# A minibinder against an HxlR-type helix-turn-helix protein

The target was an HTH hxlR-type domain-containing protein from Actinomycetota, and the starting design was a 75-residue minibinder. All structures and binding changes described here were computed, and none was confirmed by measurement.

Target sequence: MPPGTLAQRLVELERRYAVSILYASYEGCTRFNEFQQALGEIPPGTLVQRLVELERAGVLRREVRDARPPLVEYVLTGDGLRLRSVVDALAVWARA

Starting binder: PRRRRSYEEFLRFVRREFEPFLSSVDDDEDLEQLAKVFDEVAKKIKDEAGGDDDWDFDFDIFDLLLYFYDEFRRR

Predicted structure:
């Protein structure tokens, strides 16, 4: 009985900045500095922690691109893309 | 006269400074400690690099540290 998949994903979304990171991801952010610029005052170490947590939850995946130096990108998984309607609804509510 | 430092010199410097800290962290259970290590090492590299324009390549320090973290995780 592993109900923890839903509970684990919900807990990761409850973390400070998690929904904002997802919103930035839907807007096209993939690199650390893009997320940091989009979120503004998030501490860099906290952003690292949140990206790793979202990767472990299966919402983002880490991709390494050949570059000089190599680039790490966090891209939406299929599961991450399915969350878009939830994040969009929250954004509509927050603007209303 | 200023000499541009190479990517290979930079990689050796970052690996020397970062990997010992990563070896002391259980990254599966202590993401708060990992976050502190990232902040600490990034500051140290920035302080010791002398200036971003001295390198023969463009970089973002957290992109690079995340790359080394990924490499470490594969061990």
């Amino acid at each position: 009985m592993p109900p923890g998949t839903l509970a684990q994903r919900l807990v990761e979304l409850e973390r400070r900045y998690a929904v904002s990171i997802l919103y930035a991801s839907y807007e096209g952010c993939t690199r650390f500095n893009e997320f940091q610029q989009a979120l503004g005052e998030i501490p860099p170490g906290t952003l690292v922690q949140r990206l790793v947590e979202l990767e472990r939850a299966g919402v983002l995946r880490r991709e390494v691109r050949d570059a000089r130096p190599p680039l790490v990108e966090y891209v939406l998984t299929g599961d991450g893309l399915r969350l878009r309607s939830v994040v969009d609804a929250l954004a509509v509510w927050a603007r209303a | 006269p200023r000499r541009r430092r190479s990517y290979e010199e930079f990689l050796r410097f970052v690996r020397r400074e970062f990997e010992p800290f990563l070896s002391s962290v259980d990254d599966d259970e202590d993401l708060e400690q990992l976050a502190k290590v990232f902040d600490e090492v990034a500051k140290k590299i920035k302080d010791e690099a002398g200036g971003d324009d001295d390198w023969d390549f463009d970089f973002d320090i957290f992109d690079l540290l995340l790359y080394f973290y990924d490499e470490f995780r594969r061990r």

The binder sat on the target with three helices. From helix 1, Y7 and E8 met the target loop at R68 and P69. Helix 2 laid L31, A35 and F38 along the target helix running from G45 to R56. Helix 3 placed F62 and L66 against a hydrophobic patch around target F32, V48 and V72, flanked by salt bridges from D63 to target R31 and from D70 to target R62.

## L31Y

In silico, L31Y lowered affinity for the target. The helix 2 leucine had rested against target Q49, V52, E53 and R56, whereas the tyrosine candidate could not be placed reliably. The ring may have been too bulky for this site, and the starting design remained the running best.

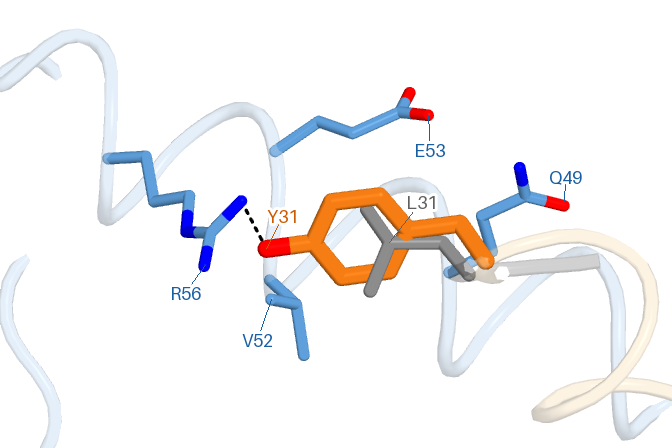
L31Y beside target Q49, V52, E53 and R56, with the old side chain gray, the new one orange and target residues blue. Only one of the repeated predictions is pictured each time, with dashes for its possible hydrogen bonds; the text goes by what most predictions agree on, which may be fewer bonds.

## D28T

D28T produced predicted binding equivalent to the running best and was not kept. The loop aspartate had formed a backbone hydrogen bond to target R56, which threonine only grazed. That bond apparently contributed little.

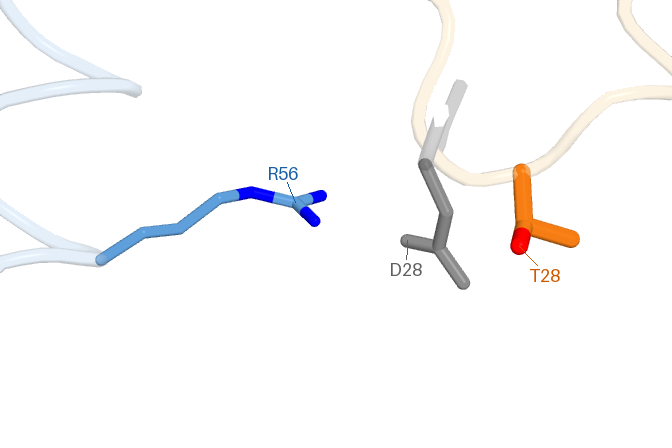
D28T beside target R56.

## D28G+L31I

Computed affinity was maintained following D28G+L31I, and the running best stood. Glycine gave up the hydrogen bond to target R56. Isoleucine still met target Q49, E53 and R56 but missed V52, while binder L66 lost target V48. An aliphatic side chain of leucine's size seemed tolerable at position 31.

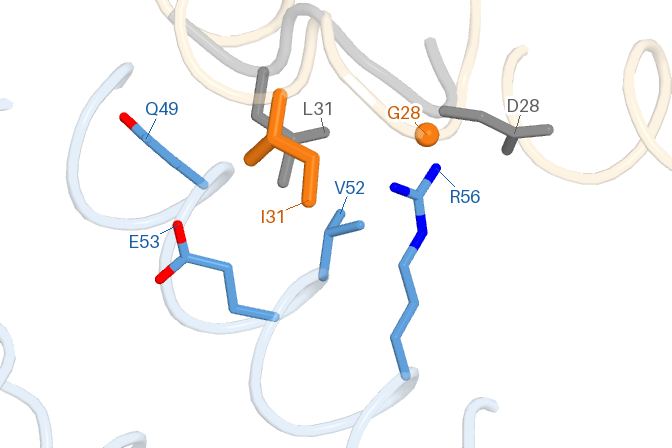
D28G+L31I with target Q49, V52, E53 and R56.

## D63M

The prediction for D63M was that binding went down, so it was dropped. Neutral methionine could not reproduce the helix 3 aspartate's salt bridge to target R31, and no dependable pose emerged. The charge pair may have helped position the helix.

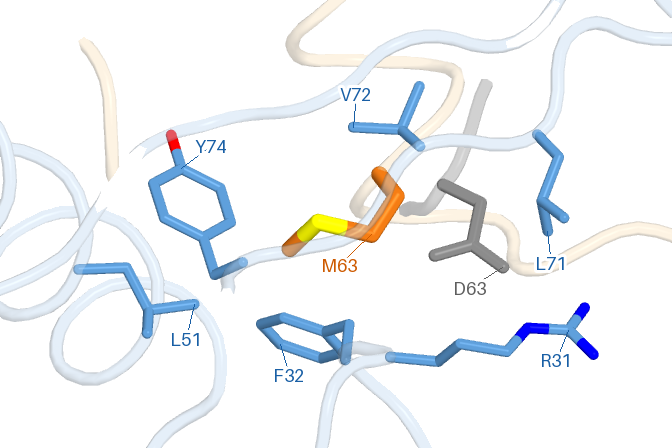
D63M among target R31, F32, L51, L71, V72 and Y74.

## A35G+L66F

After A35G+L66F, the binder showed a large predicted gain in affinity, and this candidate became the running best. L66 had touched target F32, V48 and V72; phenylalanine kept all three and reached V52, R62 and Y74 too. On helix 2, glycine only skimmed target G45, where alanine had rested. Binder F62 also gained target V48, and D60 bonded to the backbone of target N33. Fuller occupation of the hydrophobic patch is a plausible cause, although neither replacement was tested alone.

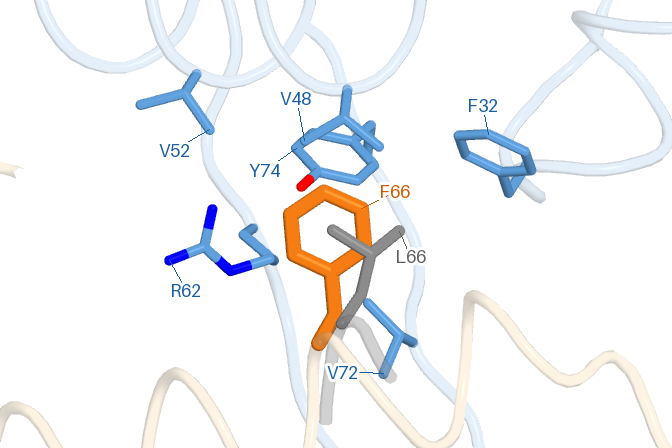
L66F among target F32, V48, V52, R62, V72 and Y74.

## F62D

In the model, F62D sharply lowered affinity and was set aside. The helix 3 phenylalanine had covered target F32, P44 and V48, but aspartate retained only F32, and binder F66 lost target V52 and R62. A short, charged side chain probably suited this nonpolar surface poorly.

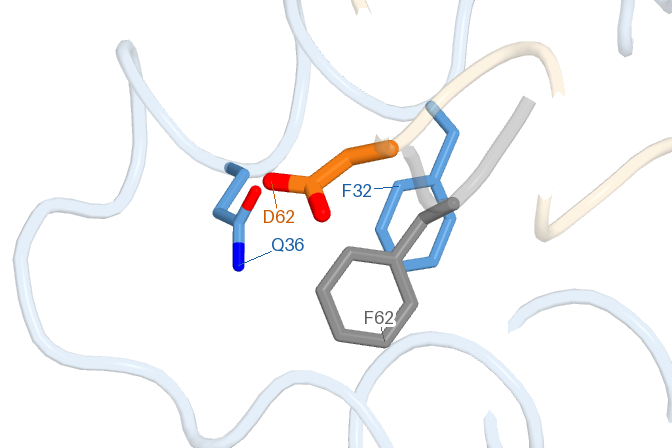
F62D near target F32 and Q36, with the old binder laid onto the new pose.

## D63L+D70E

D63L+D70E produced much looser predicted binding and was discarded. The two aspartates had paired with target R31 and R62, and the altered binder had no credible placement. Leucine removed one charge while glutamate lengthened the other side chain; the earlier D63M result suggests that losing the charge was part of the cost.

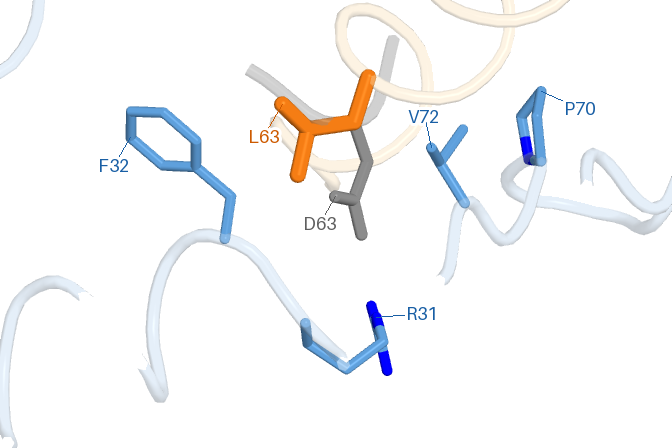
D63L near target R31, F32, P70 and V72, with the variant laid onto the earlier design's pose.

## F62K+L64Q

Modelled affinity decreased greatly following F62K+L64Q, leaving the running best unchanged. Lysine, like aspartate, kept target F32 but lost P44 and V48. Glutamine exchanged leucine's nonpolar contact with target P70 for a hydrogen bond to its backbone and contact with P69, and the pose shifted. The result was consistent with position 62 disfavoring either charge, though L64Q may also have mattered.

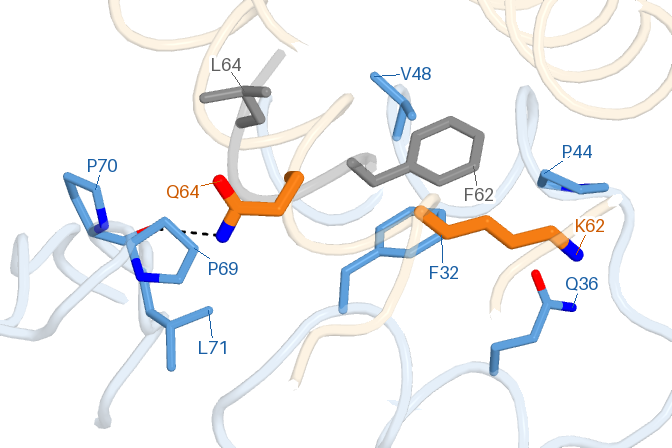
F62K+L64Q with target F32, P44, V48, P69 and P70.

## E32S

For E32S, predicted binding was flat, and the replacement was not adopted. Both side chains merely brushed target Q49 from helix 2. Elsewhere, a new salt bridge from binder D27 to target R56 accompanied the loss of hydrogen bonds from binder D28 and D60, with no evident net effect.

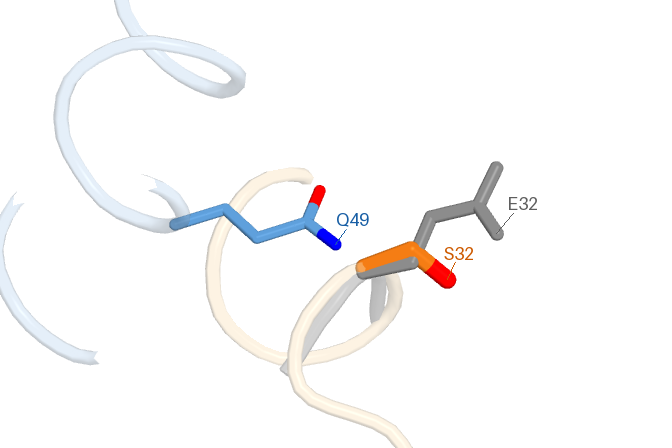
E32S beside target Q49.

## R74Y

After R74Y, the binder showed a computed gain in affinity and became the running best. Neither residue at this helix 3 position held a lasting contact with the target. However, target R56 exchanged its bonds to binder D28 for a salt bridge to D27 and a hydrogen bond to Y69, and binder D70 reached target V64. The benefit was presumably indirect, perhaps from removing a positive charge near an arginine-rich surface.

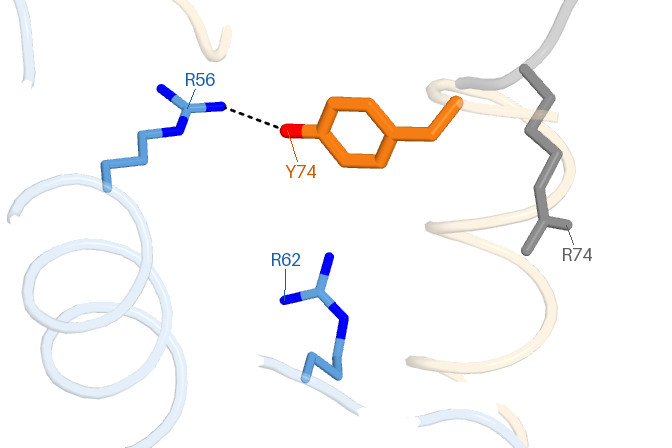
R74Y with target R56 and R62.

## Y69H

In silico, Y69H greatly lowered affinity and was rejected. The helix 3 tyrosine had lain against target R62 and hydrogen-bonded to R56; with histidine, the pose was uncertain. The shorter side chain may have been unable to span both arginines.

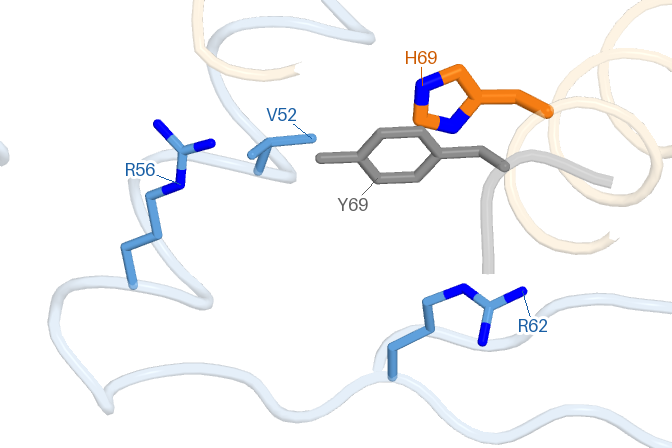
Y69H near target V52, R56 and R62.

## F57L

F57L produced far looser modelled binding than the running best and was not kept. The loop phenylalanine had only grazed target P69, and leucine made no persistent contact. So small a contact change does not explain the loss.

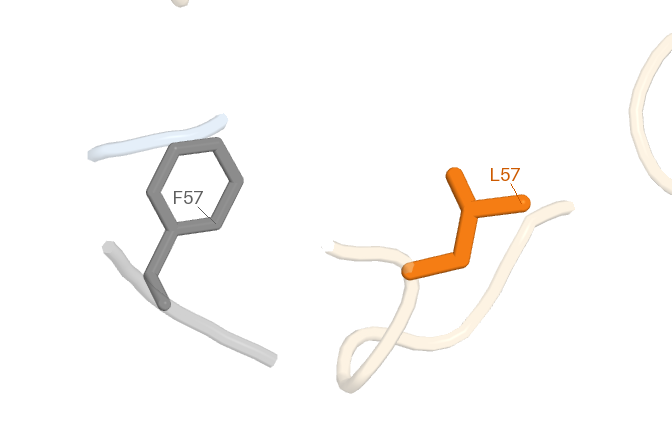
F57L, with the old binder laid onto the new pose and no target residue close enough to draw.

## F62Y+D63E

Predicted affinity increased following F62Y+D63E, making this the running best. Tyrosine preserved the ring contacts with target F32, P44 and V48. Glutamate kept the salt bridge to target R31 and added a hydrogen bond to the backbone of V72, plausibly through its longer reach. Binder D39 bonded to the backbone of target G45, while D60 lost its bond to target N33. The gain could not be assigned to either replacement alone.

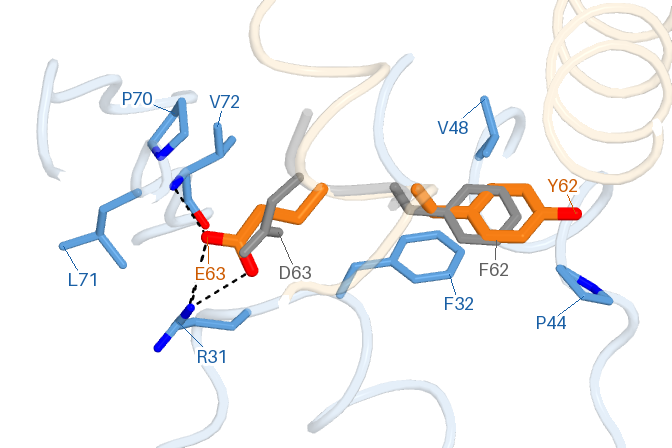
F62Y+D63E with target R31, F32, P44, V48 and V72.

## E32L

The prediction for E32L put binding far down, and it was dropped. Leucine, like glutamate, scarcely met target Q49, while binder F59 lost target P69 and Y67 lost its packing against target D66. Since serine had been tolerated, this position may prefer a polar residue, but the local contacts do not account for the result.

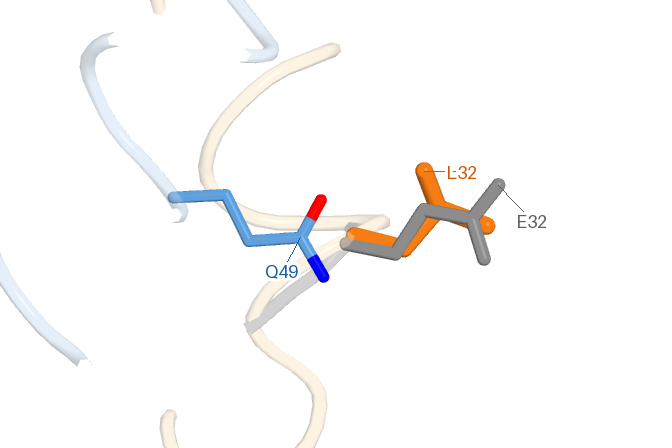
E32L beside target Q49.

## E63Q+Y69I

After E63Q+Y69I, the binder showed a large predicted loss in affinity, and the pair was discarded. Glutamine hydrogen-bonded to the backbone of target F32 and V72 but lacked the salt bridge to R31. Isoleucine lost tyrosine's contacts with target R56 and R62. Either could have been costly, given the earlier results at both positions.

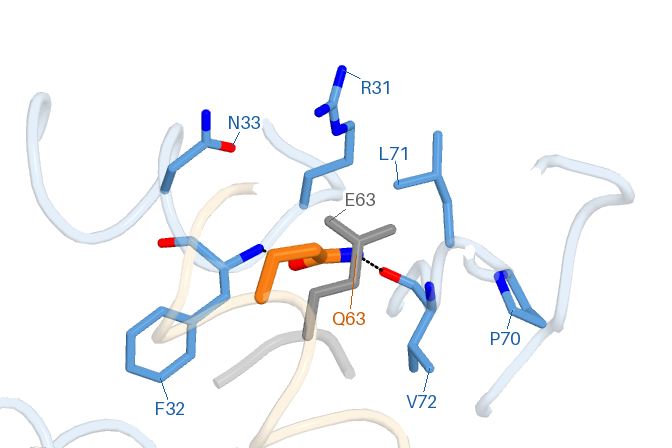
E63Q among target R31, F32, N33, P70, L71 and V72.

## Y67W

In the model, Y67W lowered affinity steeply and was not retained. The helix 3 tyrosine had fitted against target V64, D66 and P70, with a hydrogen bond to D66. Tryptophan kept only P70, and binder L64, F66 and D70 also lost contacts. The larger ring, lacking a hydroxyl, probably disturbed the seating of the helix.

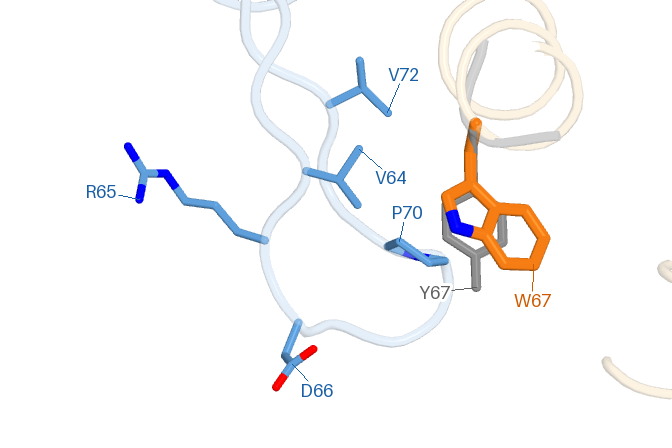
Y67W near target V64, R65, D66, P70 and V72.

## Y7K+D26K

Y7K+D26K produced much looser computed binding, so the running best stood. Y7 had leaned on target R68 and P69, whereas lysine only brushed P69. Loop position 26 had no stable contact either way, but neighboring D27 lost its bonds to target R56. Added positive charge may have been unwelcome near these arginines, although the two effects were not separated.

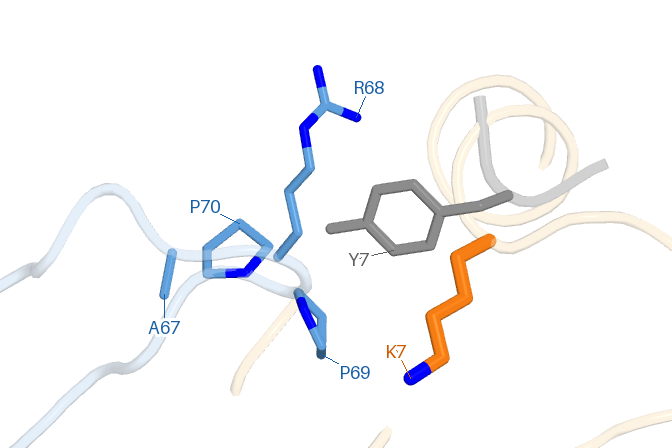
Y7K beside target A67, R68, P69 and P70.

## The resulting design

The best design overall carried A35G, F62Y, D63E, L66F and R74Y. It was predicted to bind far better than the start, with a confidently modelled interface.

Final binder: PRRRRSYEEFLRFVRREFEPFLSSVDDDEDLEQLGKVFDEVAKKIKDEAGGDDDWDFDFDIYELLFYFYDEFRYR

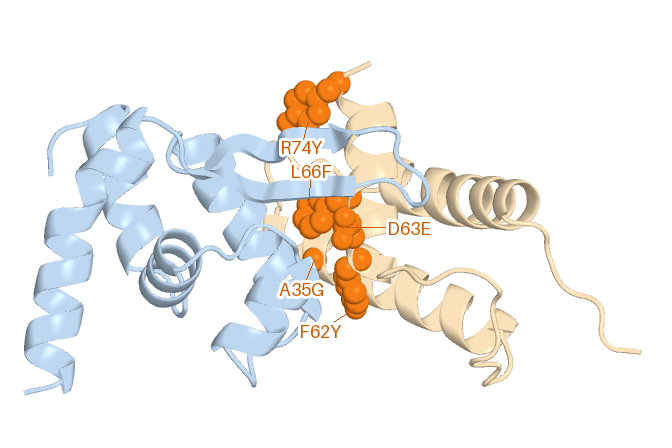
The final complex, with the target pale blue, the binder pale orange and side chains that differ from the start as orange spheres.

## What the target favors

The predictions favor an interface centered on binder helix 3, with aromatic rings at 62 and 66 covering the patch around target F32, P44, V48, V52 and V72. They favor an acid at 63 for target R31, tyrosine at 67 for target V64, D66 and P70, and tyrosine at 69 for target R56 and R62. Tyrosine was also preferred to arginine at binder position 74, despite making no steady contact.

Around this core, the best model retained a leucine-sized residue at 31, Y7 beside the target loop, and binder E8, D27 and D70 paired with target R68, R56 and R62, respectively. Position 28 appeared permissive.

The predictions argue against a charge at 62, a neutral residue at 63, tyrosine at 31, tryptophan at 67, histidine at 69 and the lysine pair at 7 and 26. They also disfavor leucine at 32 or 57, which shows that positions with little direct contact were not necessarily free to change.